# Mutating a helical minibinder against a DUF4251 protein

The surface covered by the binder was a stretch of largely hydrophobic strands, bordered by helices and loops, on a DUF4251 domain-containing protein from Hymenobacteraceae. The 64-residue binder had three helices, the first supplying most of the contacts.

Target sequence: MKFSKLTVGLAMALLPFSNLAAAPGVPAPFRIMEEKPWVLSTFQGLSVSTPAALEKMDFALPAEQKALFHGVESYMGKTDQVIIYGMFMHIKNGAGNVQGSLQGAIQNAVVQLQGTDFQIDFLEQNNQKSTYLATGTFTRGTEKMMVKGYAYSDQKGKIYVLSIFGMDDLKTDNAINRVLTSVKVQ

Starting binder: DSDERRILSIFLLLNFLSALAYAFQDDDGNDDIVEKLKKYYKEVAKKLKKNGDDYEVVKKIFKF

All structures and outcomes here were computed, and no affinity was measured. Each candidate was made from the working design, the best binder so far, and compared with it.

## Candidate 1

Mutating asparagine 15 to tyrosine, glutamine 25 to histidine and phenylalanine 62 to tyrosine probably cost affinity. In the first helix, binder Tyr15 exchanged hydrogen bonds with target Asn108 and Ala109 for one with Ser163, perhaps a poor trade. Binder Tyr62 added a hydrogen bond to target Tyr85, while position 25 made no lasting contact.

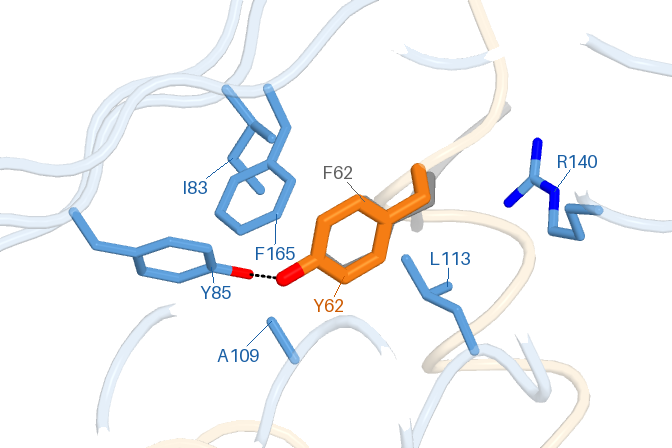
Phenylalanine 62 to tyrosine near target Ile83, Tyr85 and Leu113, with the old side chain gray, the new one orange and target residues blue. These views use one predicted model apiece and draw its polar contacts as dashes; some don't hold up in repeat predictions, and the text doesn't count them.

## Candidate 2

With alanine 19 to methionine and tyrosine 22 to phenylalanine, predicted affinity was essentially unaltered. Binder Met19 reached target Met87, Met89 and Val161 on the strands, while Phe22 lacked the hydroxyl that had bonded to target Gln107. The effects may have cancelled, or both been small.

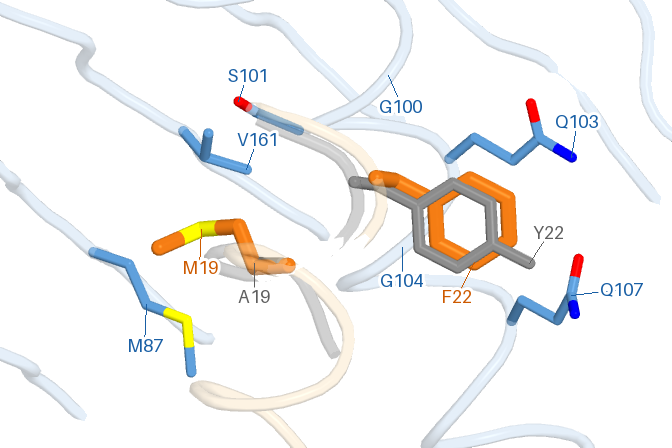
Alanine 19 to methionine and tyrosine 22 to phenylalanine beside target Met87, Gln107 and Val161.

## Candidate 3

After arginine 5 to glutamine, tyrosine 22 to tryptophan and alanine 23 to arginine, modelled engagement waned sharply. The variant could not be placed reliably on the target. Binder positions 22 and 23 had lain against target Gly100, Gly104 and the Asn97 backbone, so crowding was a plausible but unconfirmed cause.

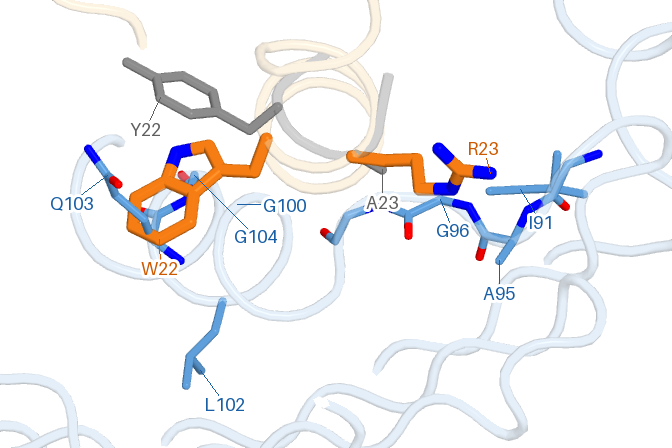
Tyrosine 22 to tryptophan and alanine 23 to arginine, overlaid on the earlier pose near target Asn97, Gly100 and Gly104.

## Candidate 4

With alanine 23 to serine, lysine 36 to serine and leucine 37 to isoleucine, the binder was predicted to hold on more tightly. Binder Ser23 kept its backbone bond to target Asn97 and added hydrogen bonds to that residue's backbone and to Ser101, suggesting that a small hydroxyl suited this polar edge. In the second helix, Ser36 traded a salt bridge with target Glu64 for hydrogen bonds to Gln65, which Ile37 still touched. This became the working design.

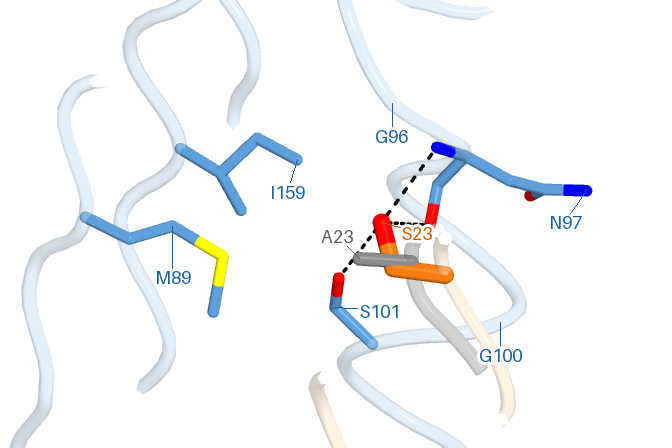
Alanine 23 to serine beside target Asn97 and Ser101.

## Candidate 5

The binder with phenylalanine 16 to tryptophan and aspartate 26 to glutamate was expected to bind less avidly. Binder Trp16 kept its hydrophobic partners and added target Met87, but Ala19 lost that contact. In the loop, the longer Glu26 gave up the hydrogen bond to target Asn97. Either change could have been responsible.

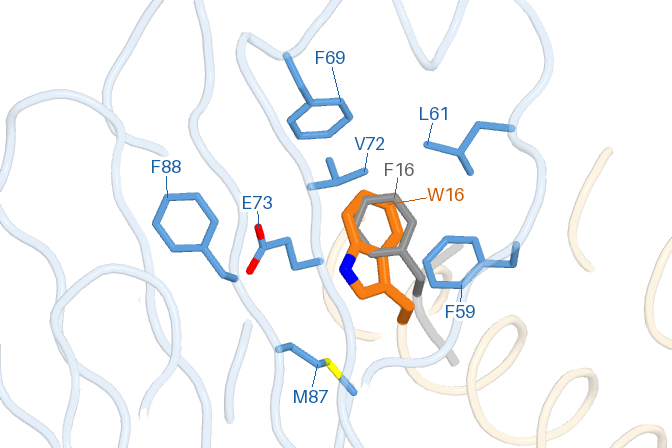
Phenylalanine 16 to tryptophan among target Phe59, Phe69, Val72 and Met87.

## Candidate 6

For leucine 14 to arginine, leucine 17 to isoleucine and leucine 20 to tyrosine, the computed verdict was strongly unfavorable. Binder Arg14 gained hydrogen bonds to target Asn108 and Gln112, Ile17 lost marginal contacts, and Tyr20 added target Leu68 to Phe69. However, binder Ser23 lost its side-chain hydrogen bonds, possibly because the bulkier residues shifted the helix.

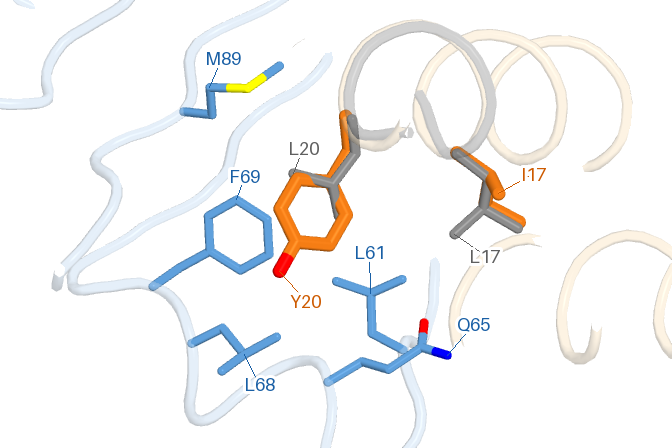
Leucine 17 to isoleucine and leucine 20 to tyrosine near target Leu61, Leu68 and Phe69.

## Candidate 7

Asparagine 51 to serine, phenylalanine 62 to leucine and phenylalanine 64 to isoleucine probably made no real difference to affinity. Binder position 51 stayed off the interface. Leu62 lost target Tyr85, and Ile64 lost target Met145 and Met167, but both still touched target Ile83. Aromatic rings seemed dispensable at the binder's C-terminus.

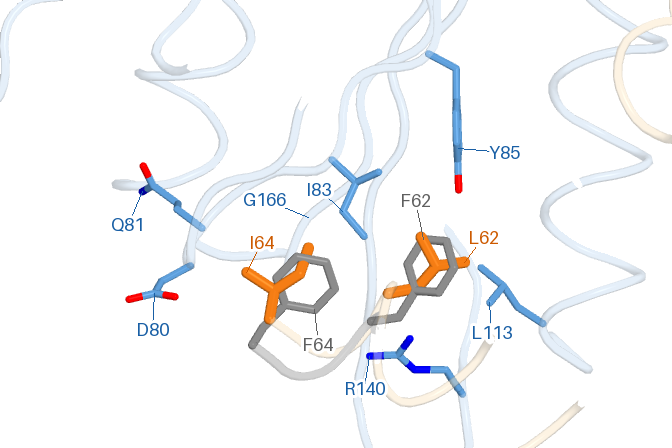
Phenylalanine 62 to leucine and phenylalanine 64 to isoleucine around target Ile83, Leu113 and Gly166.

## Candidate 8

With phenylalanine 11 to leucine and valine 58 to methionine, predicted affinity improved. Binder Leu11 gave up target Tyr85 and Ala109 but formed a backbone hydrogen bond with Gln112. From the third helix, Met58 rested against target Gln112 and Leu113, where valine had only grazed Gln112. The pair may have fitted this target helix more snugly, and both joined the working design.

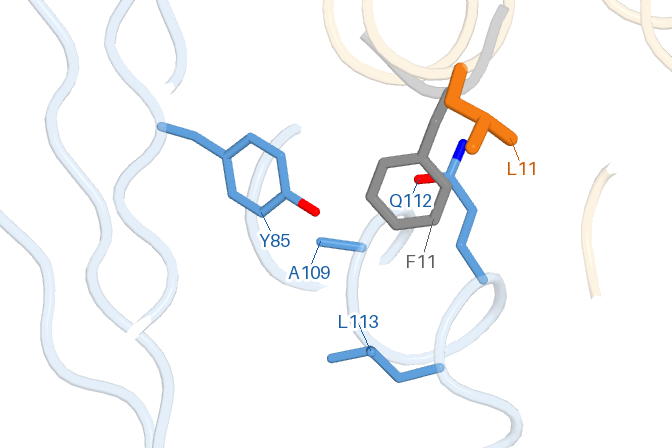
Phenylalanine 11 to leucine near target Tyr85, Ala109 and Gln112.

## Candidate 9

After leucine 8 to valine and alanine 19 to tyrosine, modelled engagement persisted about unchanged. Binder Tyr19 reached across the strands and hydrogen-bonded to the backbones of target Met89 and Ile159. Possibly offsetting this, the shorter Val8 drew back from target Met76, and binder Phe16 lost target Leu61 and Phe69.

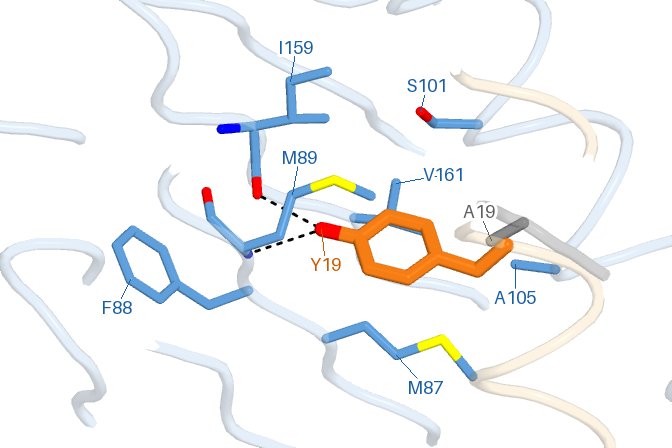
Alanine 19 to tyrosine among target Met87, Met89, Ile159 and Val161.

## Candidate 10

With leucine 11 to histidine, serine 18 to tryptophan and tyrosine 40 to methionine, the binder was predicted to hold on about as tightly as the working design. Binder His11 hydrogen-bonded to target Tyr85 and Gln112, and Trp18 spread along the target helix to Val111. Positions 18 and 40 lost hydrogen bonds to the backbones of target Gly104 and Ala60, respectively, perhaps balancing those additions.

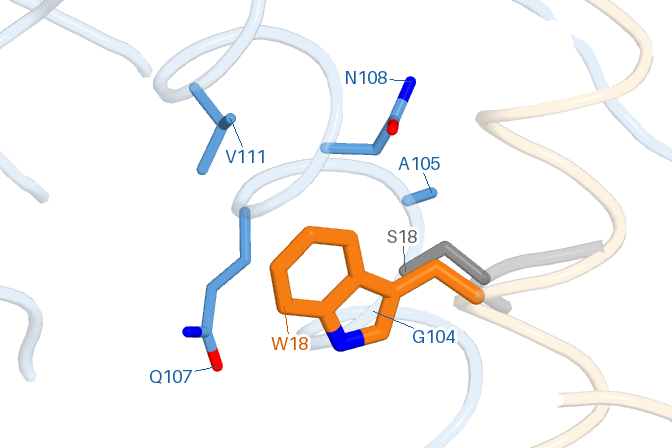
Serine 18 to tryptophan along target Gly104, Gln107, Asn108 and Val111.

## Candidate 11

The binder with tyrosine 22 to histidine, phenylalanine 62 to isoleucine and phenylalanine 64 to isoleucine was expected to bind more avidly. Binder His22 stayed against target Gly100, Gln103 and Gly104 without bonding to Gln107. The C-terminus rearranged: Ile62 settled against target Gln112 and Leu113, Ile64 took over contacts with target Ile83 and Arg140, and Lys60 gained a backbone hydrogen bond to target Lys78. Ile64 had also appeared in the neutral candidate 7, so the combination probably mattered. All three entered the working design.

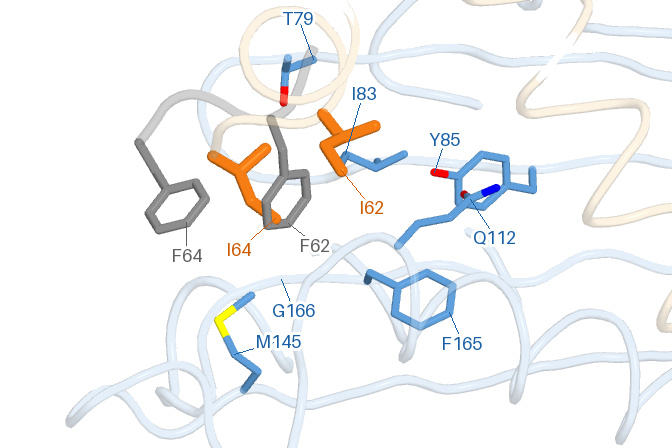
Phenylalanines 62 and 64 to isoleucine near target Ile83, Gln112 and Met145, with the old binder overlaid on the new pose.

## Candidate 12

For leucine 12 to phenylalanine and histidine 22 to tyrosine, the computed verdict was unfavorable. Binder Phe12 added target Phe59, and Tyr22 recovered the hydrogen bond to target Gln107. Yet binder Arg5 lost its salt bridge with target Glu55, and Leu8 lost target Met76. The ring at 12 may have displaced the start of the helix.

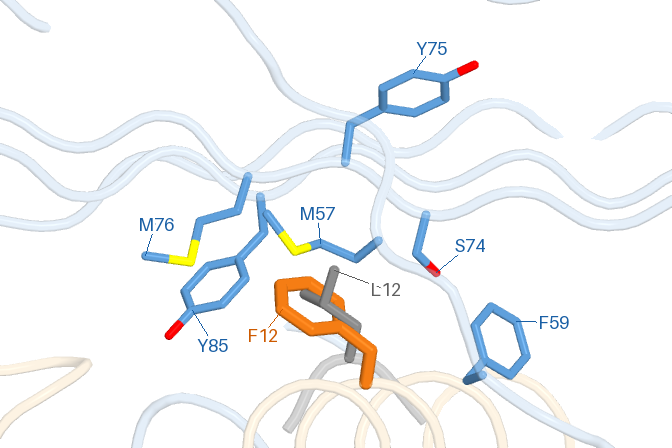
Leucine 12 to phenylalanine among target Met57, Phe59, Met76 and Tyr85.

## Candidate 13

Serine 9 to glutamine, leucine 12 to histidine and isoleucine 37 to leucine probably cost a great deal of affinity. Binder Gln9 lost serine's hydrogen bond to the target Asp58 backbone. His12 bonded to target Ser74 but put a polar ring among Met57, Met76 and Tyr85, likely a poor match. Binder Leu37 still touched target Gln65.

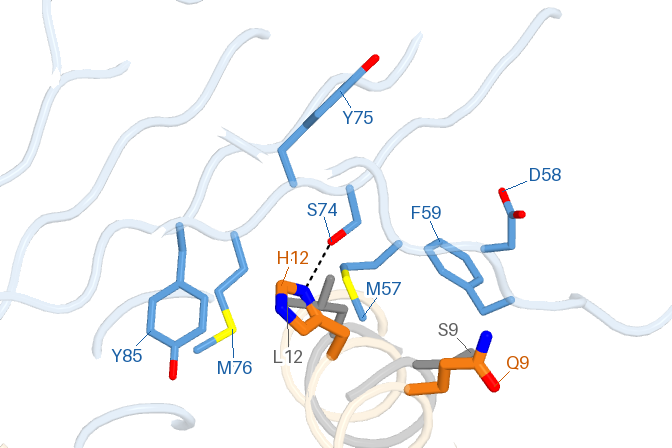
Serine 9 to glutamine and leucine 12 to histidine near target Met57, Asp58 and Ser74.

## Candidate 14

With arginine 5 to methionine, phenylalanine 16 to tryptophan and tyrosine 40 to leucine, predicted affinity was severely compromised. Binder Met5 could not form the salt bridge with target Glu55, and Leu40 lost the hydrogen bond to target Ala60. Trp16 moved from target Leu61 and Phe69 toward Glu73, Met87 and Phe88. All three losses may have contributed.

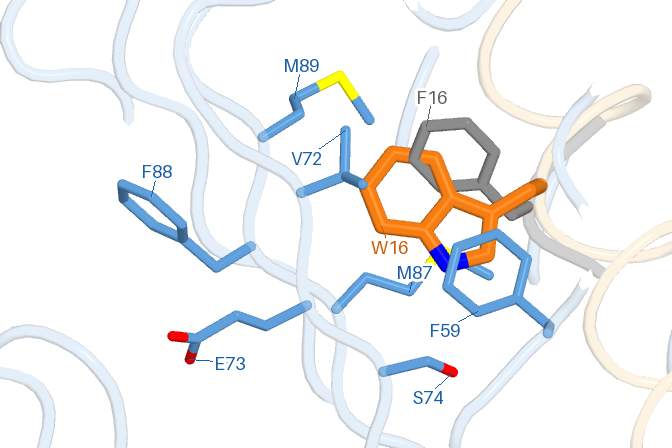
Phenylalanine 16 to tryptophan near target Phe59, Val72, Met87 and Phe88.

## Candidate 15

After asparagine 30 to tyrosine and tyrosine 40 to histidine, modelled engagement waned. In the loop, binder Tyr30 gained a hydrogen bond to the target Asn93 backbone, while His40 swapped its hydrogen bond from target Ala60 to Gln65. Binder Leu12 lost target Ser74 and Tyr75, but these contacts offered no clear explanation.

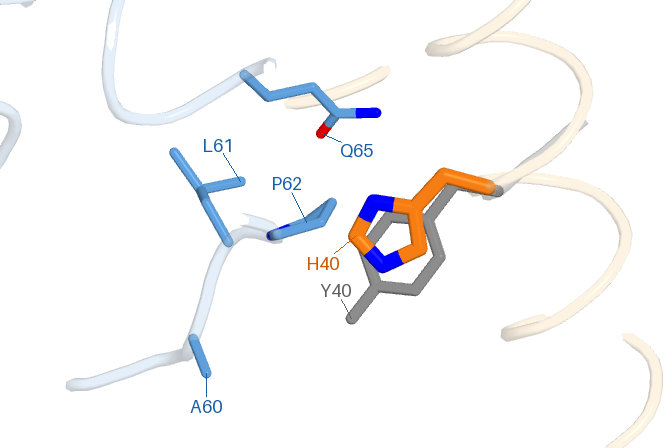
Tyrosine 40 to histidine beside target Ala60, Pro62 and Gln65.

## What the target favored

Candidate 11, which included the mutations of candidates 4 and 8, was best overall. Its modelled interface was confident, and its predicted binding far exceeded the starting design's.

Final binder: DSDERRILSILLLLNFLSALAHSFQDDDGNDDIVESIKKYYKEVAKKLKKNGDDYEVMKKIIKI

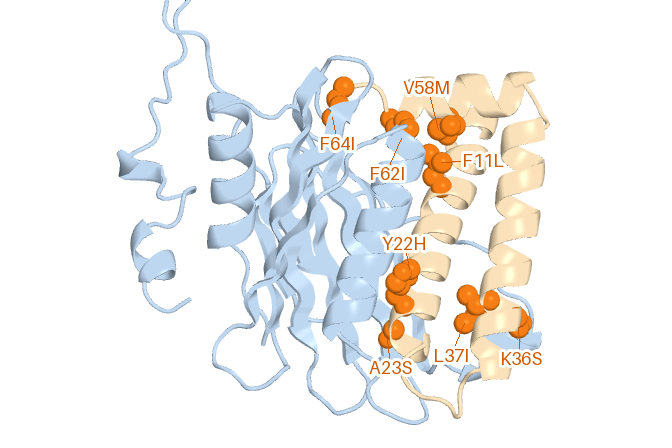
The final complex, with the target pale blue, the binder pale orange and mutated side chains as orange spheres.

Because mutations came in groups, preferences at single positions remained inferences. The predictions favored moderately sized hydrophobic residues at binder positions 8, 12, 16 and 20, over the target's strands and nearby loops. Around them, they favored polar anchors: binder Arg5 to target Glu55, Ser9 to Asp58, Asn15 to Asn108, Ser23 and Asp26 to Asn97, and Ser36 to Gln65. Near target Gln112, Leu113 and Ile83, they favored flexible or branched nonaromatic side chains, namely binder Leu11, Met58, Ile62 and Ile64. A compact histidine at 22 suited the glycine-bearing face of the target helix.

Larger residues at binder positions 18 and 19 were tolerated without net predicted gain. The predictions argued against variants with a ring at 12, tryptophan at 16, tyrosine at 15 or 20, or bulky residues at both 22 and 23, and extra contacts often failed to help when existing anchors were lost.